# Designing a minibinder against RamA

The target was the DNA-binding transcriptional regulator RamA from Pantoea.

Target sequence: MHIILRFDMNILHQQVVKELIVWIEGHVTRHISVDDIAKISGYSKWHLQRIFREETGMSIAEFVRKRKIQRAANILRTGDESILSVALNFGFENQQSFTRVFSACYGIPPARWRSLHRKP

Starting binder: MSDREELLEIARSLSPDLSPRKFRREVRRIVARLASARERRAVRRAARFILRFGGPRRRKRFLEALLAQ

The predicted pose of the binder on its target:
Amino acid sequence: MHIILRFDMNILHQQVVKELIVWIEGHVTRHISVDDIAKISGYSKWHLQRIFREETGMSIAEFVRKRKIQRAANILRTGDESILSVALNFGFENQQSFTRVFSACYGIPPARWRSLHRKP
Amino acid sequence: MSDREELLEIARSLSPDLSPRKFRREVRRIVARLASARERRAVRRAARFILRFGGPRRRKRFLEALLAQ
Repeated sequence: MHIILRFDMNILHQQVVKELIVWIEGHVTRHISVDDIAKISGYSKWHLQRIFREETGMSIAEFVRKRKIQRAANILRTGDESILSVALNFGFENQQSFTRVFSACYGIPPARWRSLHRKP
Repeated sequence: MSDREELLEIARSLSPDLSPRKFRREVRRIVARLASARERRAVRRAARFILRFGGPRRRKRFLEALLAQ
């Protein structure tokens, strides 16, 4: 019998959440389902949500929504794609739903935000 | 080989381009040294996550975090 390691479970949870955040960042232009993440990760949906909230202070869905909007804002600032095109690329059903979530995050609509923050 | 010697050997074998096969092998070696079934399950679950969601650098970092315990 080999008994060498004493384990801080928080270290494991930190590593898992860190990797999930990186994965979310790489997939914000795709549909992200917590059910699918749980299924392939071997974590229950409830367990994954709990460790994610403990480490980040927010739900996975809330985090995904914020990161989608932040990435979309950067595209609006640096490119010429239409608001509708950007909304569809990030999985919003229509421009109205995108505008609502964007305004909640940034305080002004996407077109106005682009006009104010445009990078040359 | 002593437990300390095996852990040192694992640490020396880590590279930035750690393959999935080598990662699984090193995880098995570490898990074999854990006393608790709970700990073994937790490490295996986290390792599976790292394989599915991470890349080579993250595989290395995960093993480093385990060995630093």

All structures and outcomes below were computed by a prediction model rather than measured, and real binding may differ.

## 1. F49Y and R58K

In the starting binder, the first baseline, F49 on helix 3 lay against target V16, E19, L20, S41 and Y43, while R58 on helix 4 formed a salt bridge with target E19. The variant was expected to be a much weaker binder and had no reliable placement. Tyrosine's hydroxyl may have suited this largely nonpolar site poorly, although lysine could also have contributed.

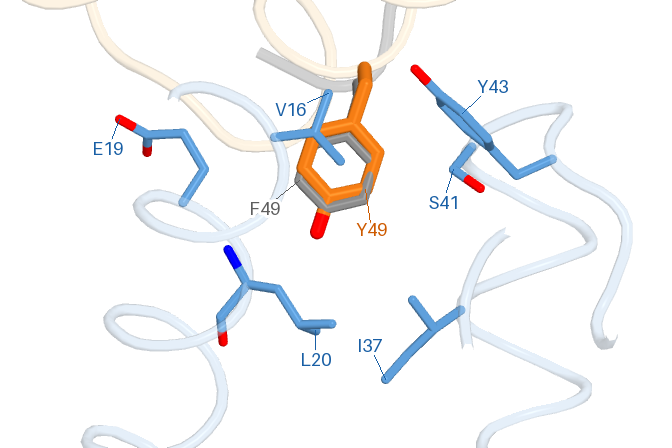
F49Y near target V16, E19, L20 and Y43, with old side chains gray, new ones orange and target residues blue. Throughout, dashed lines are the polar contacts of just the one model drawn; the text goes by what most predictions agree on, which may be fewer bonds.

## 2. E39R and F53E

Binder E39 hydrogen-bonded to the backbone of target F7, and F53 nestled among target W23, I37, I40 and S41. A weaker binder was predicted, with its position uncertain. Burying a charge in the hydrophobic pocket of F53 was a plausible cost, but the charge reversal at 39 was not tested separately.

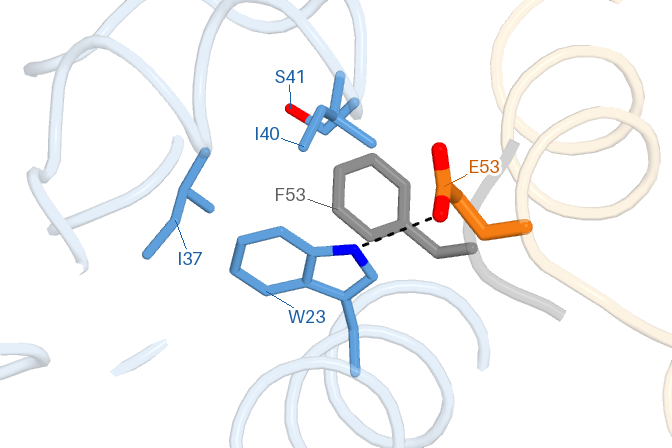
F53E beside target W23, I37, I40 and S41.

## 3. V43A and A46V

On helix 3, V43 touched target F7 and L12, and A46 also met L12. This pair was expected to weaken binding, and the model could not dock the variant convincingly. Alanine may have left a gap, or valine may have crowded target L12.

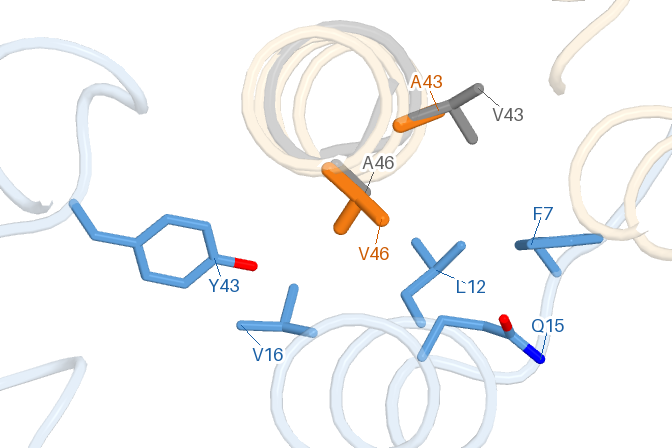
V43A and A46V near target F7, L12 and V16.

## 4. R33L and F49A

Binder R33 rested on target I4, and F49 covered the patch around target V16. Predicted binding was essentially unchanged, so the baseline stayed. L33 formed a backbone-to-backbone hydrogen bond with target L5. A49 kept target V16, S41 and Y43, while binder F53 took over the contact with L20, suggesting that the ring at 49 was dispensable.

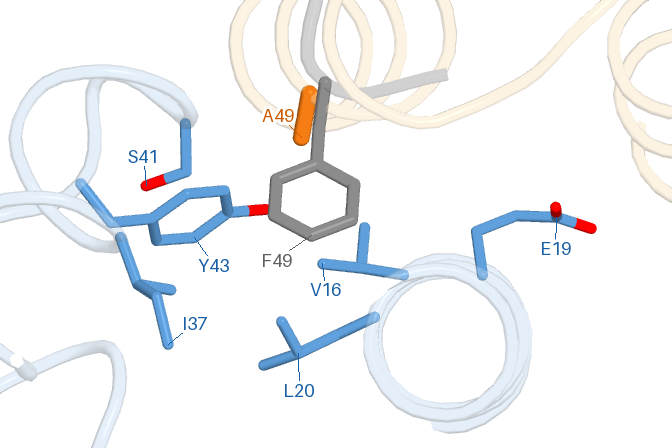
F49A facing target V16, L20, S41 and Y43.

## 5. L34I and E39Q

Both the binder's loop residue L34 and its E39 leaned on target F7. The variant was expected to bind about as well as the baseline and was not kept. Both contacts survived, as did the hydrogen bond from position 39, which apparently did not require a negative charge.

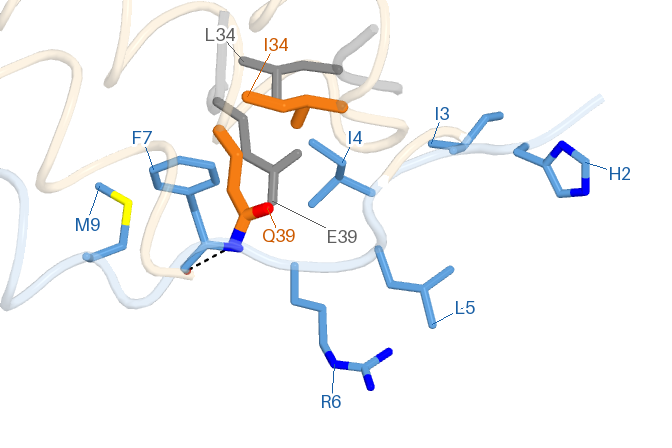
L34I and E39Q near target L5, R6 and F7.

## 6. V43F and F49A

These mutations enlarged V43, next to target F7 and L12, and shrank F49, over target V16. The result was expected to be a stronger binder and became the baseline.

F43 retained valine's partners, and A49 touched target V16, S41 and Y43. Binder D3 and R4 gained hydrogen bonds to the target backbone at I3 and R6. Since F49A had been neutral alongside R33L, F43 or the combination may have helped the binder settle against the target's N-terminal segment.

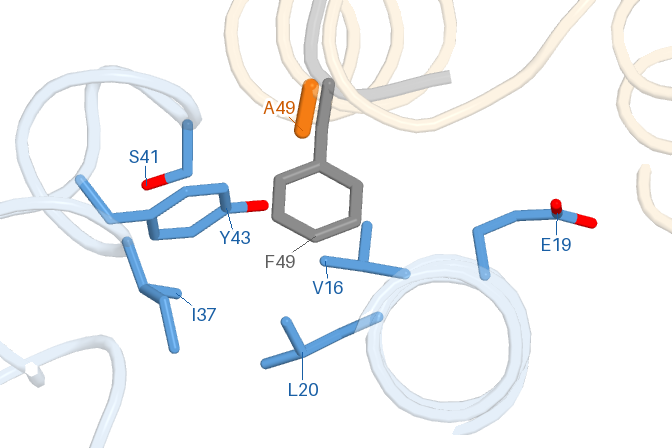
F49A over target V16, S41 and Y43.

## 7. R38K and F43L

Binder R38 only grazed target M9, whereas F43 sat against target F7 and L12. The model pointed to a weaker binder. K38 had no consistent partner, L43 merely brushed target L12, and binder A42 lost target M9. Binder R61 also approached the like-charged target K18. Looser packing at 43 was a likely contributor, perhaps a matter of shape, since the smaller valine had reached both F7 and L12.

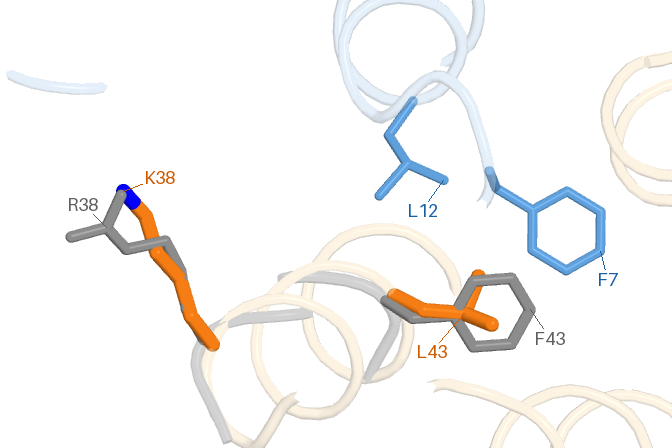
R38K and F43L, with target F7 and L12.

## 8. D3M and A49Q

Binder D3 hydrogen-bonded to the backbone of target I3, and A49 faced target V16, S41 and Y43. Expected binding fell sharply, and no dependable arrangement emerged. Methionine could not make aspartate's side-chain hydrogen bond, and glutamine, like tyrosine earlier, brought a polar group to a site that probably preferred none.

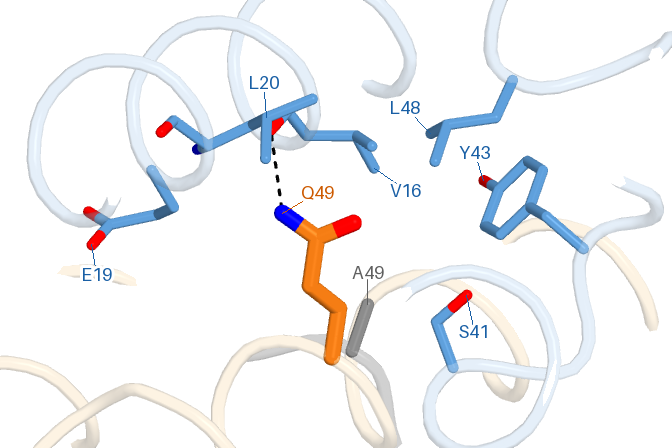
A49Q near target V16, L20, S41 and Y43.

## 9. L34K and Q69E

L34 now contacted target L5 and F7, and the binder's terminal Q69 touched target I11. This variant was predicted to be a far weaker binder, without a trustworthy binding position. Both mutations put charges beside hydrophobic target residues, so either may have been costly.

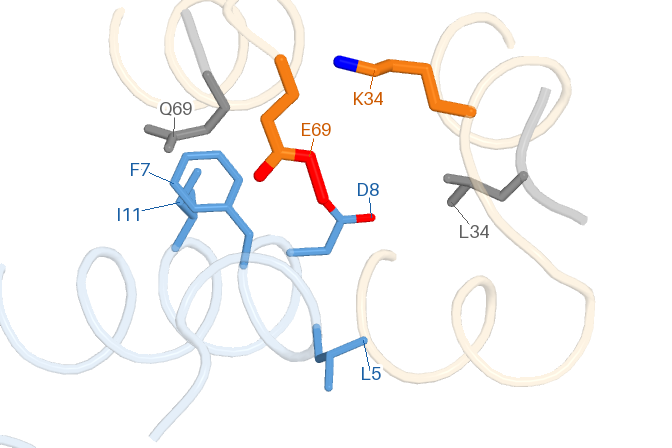
L34K and Q69E near target L5, F7 and I11.

## 10. R33W and A35L

Binder R33 made a backbone hydrogen bond with target L5, and A35 touched target I4. A much weaker binder was again expected, and its placement was unresolved. The added bulk may have obstructed the close approach of the two backbones.

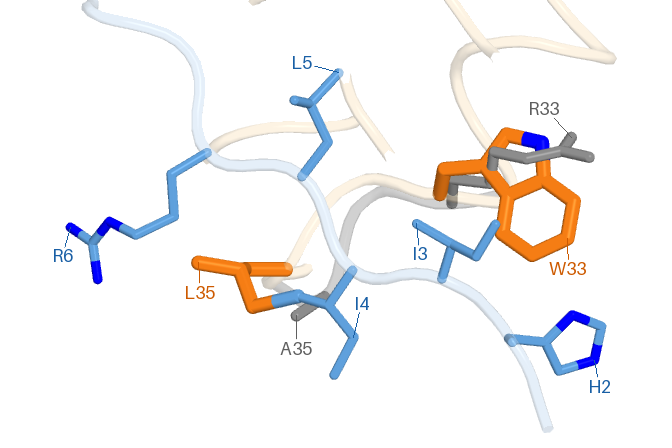
R33W and A35L alongside target I4, L5 and R6.

## 11. R45Q and R58G

Binder R45 lay on target Y43, while R58 touched target V22 and formed a salt bridge with E19. Together the mutations were expected to give a stronger binder, and both entered the baseline.

Q45 stayed on target Y43. G58 hardly reached target E19, but binder R61 took over the salt bridge, which probably made R58 expendable. These contacts did not explain the gain itself.

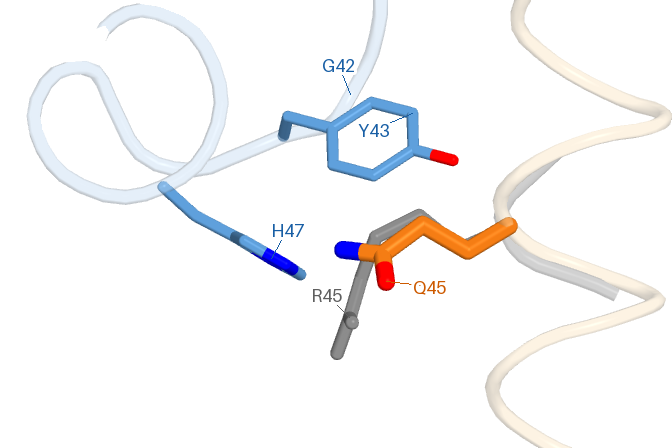
R45Q beside target G42, Y43 and H47.

## 12. F53L and F62V

Binder F53 spanned target E19, L20, W23, I37, I40 and S41, and F62 covered target L12 and Q15. The variant was expected to be a markedly weaker binder. L53 lost target E19, I37 and S41, while V62 left L12 and touched Q15 and E19. The smaller side chains probably could not fill the hydrophobic surfaces that the rings had covered, though their separate effects were unknown.

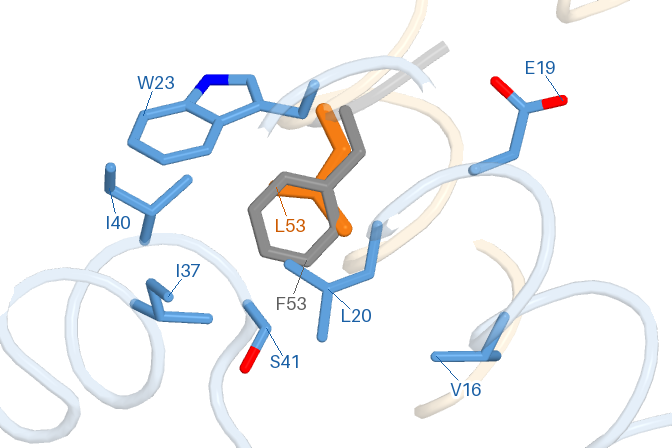
F53L among target L20, W23, I37 and I40.

## 13. R61H and A65V

On helix 4, R61 held the salt bridge to target E19, and A65 met target Q15. Predicted strength stayed about level, and the baseline was retained. H61 only skimmed target Q15 and K18, as V65 did I11 and Q15. The salt bridge therefore seemed to be optional.

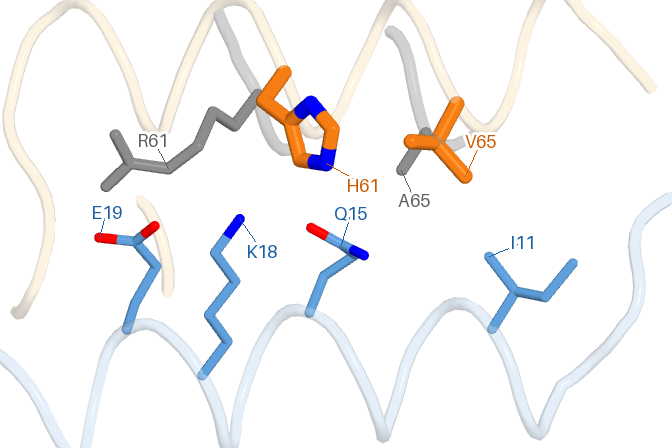
R61H and A65V near target I11, Q15, K18 and E19.

## 14. D3N and A49V

By now binder D3 only brushed target I3, while A49 still met target V16, S41 and Y43. The prediction was for a weaker binder. N3 contacted target I3 and L5, and V49 added target L20, but binder F53 lost target E19 and S41. Branched valine may have disturbed the seating of the nearby ring, although D3N was not ruled out.

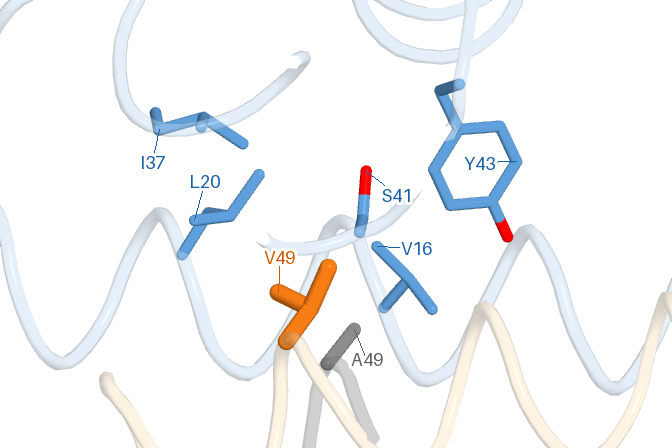
A49V against target V16, L20, S41 and Y43.

## 15. D3P and L34V

These mutations replaced D3, at the fringe of target I3, and L34, on target L5 and F7. The variant was expected to be neither stronger nor weaker and was not adopted. P3 rested on target I3, V34 kept only F7, and binder F43 lost target L12. Position 34 thus appeared to tolerate several branched nonpolar residues.

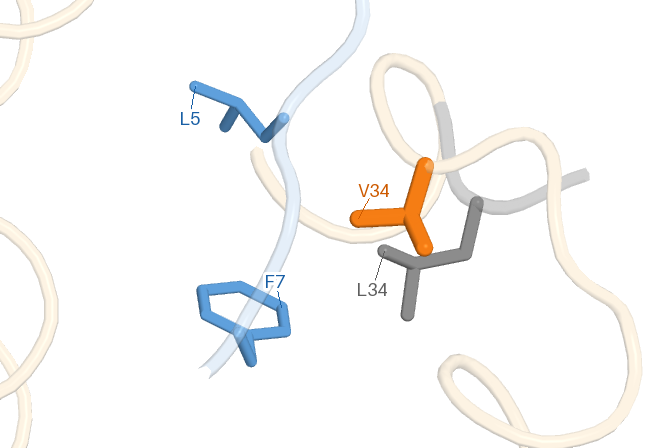
L34V next to target L5 and F7.

## 16. I30G and F43V

I30 on helix 2 made only glancing contact with target L5, and F43 lay against target F7 and L12. This variant was expected to be a stronger binder and replaced the baseline.

The binder shifted on the target. G30 had no stable contact, V43 kept target F7 and L12, and binder L7 replaced L34 against F7. Q45 gained a hydrogen bond to the backbone of target G42. Removing bulk may have allowed a better seating, so the preferred residue at 43 seemed to depend on its surroundings.

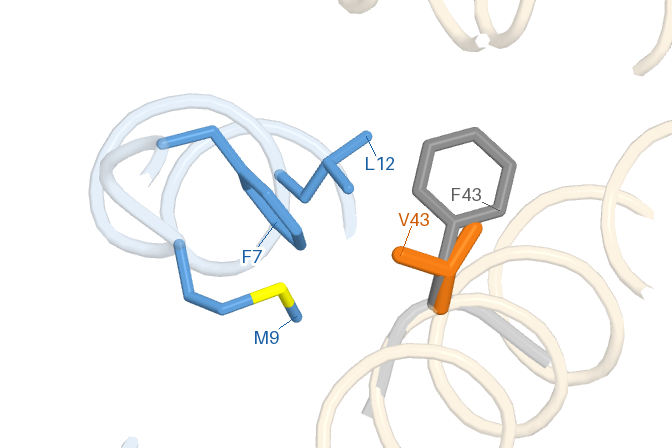
F43V near target F7, M9 and L12.

## 17. E39W and Q45H

Binder E39 touched target F7, and Q45 lay on target Y43 while hydrogen-bonding to G42. A substantially weaker binder was predicted. W39 spread across target R6, F7 and M9, H45 preserved glutamine's interactions, and binder R61 slipped off target E19. The contacts gave no clear explanation, and a broader footprint at 39 did not rescue the variant.

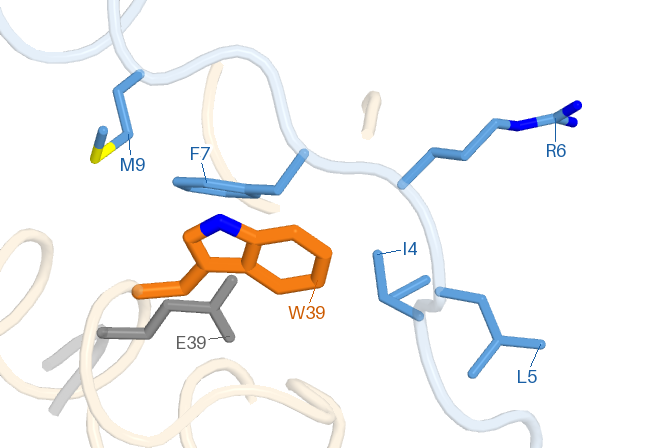
E39W beside target R6, F7 and M9.

## What the predictions favored

Variant 16 was the best design, carrying I30G, R45Q, F49A and R58G, with position 43 back at valine. It was expected to be a much stronger binder than the starting design, and its interface was modelled with confidence.

Final binder: MSDREELLEIARSLSPDLSPRKFRREVRRGVARLASARERRAVRQAARAILRFGGPRGRKRFLEALLAQ

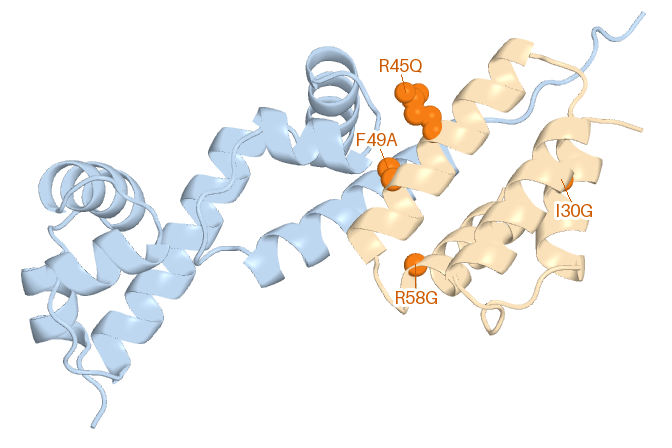
The final complex, with the target pale blue, the binder pale orange and side chains that differ from the start as orange spheres.

Because mutations came in pairs, preferences at single positions remained inferences. The predictions favored a hydrophobic interface carried by binder helix 3, with aromatic F53 against target L20, W23, I37 and I40, and a small A49 over target V16, S41 and Y43. Target F7 and L12 suited valine or phenylalanine at binder position 43, with A46, F62 and L66 completing the cover of L12. At the edge, binder Q45 and R52 hydrogen-bonded to the target backbone at G42 and I40, whereas a salt bridge to target E19 appeared unnecessary.

The predictions argued against polar or charged groups at binder positions 34, 49 and 53, shrinking the rings at 53 and 62 together, and crowding the target's N-terminal segment with tryptophan at 33 or 39.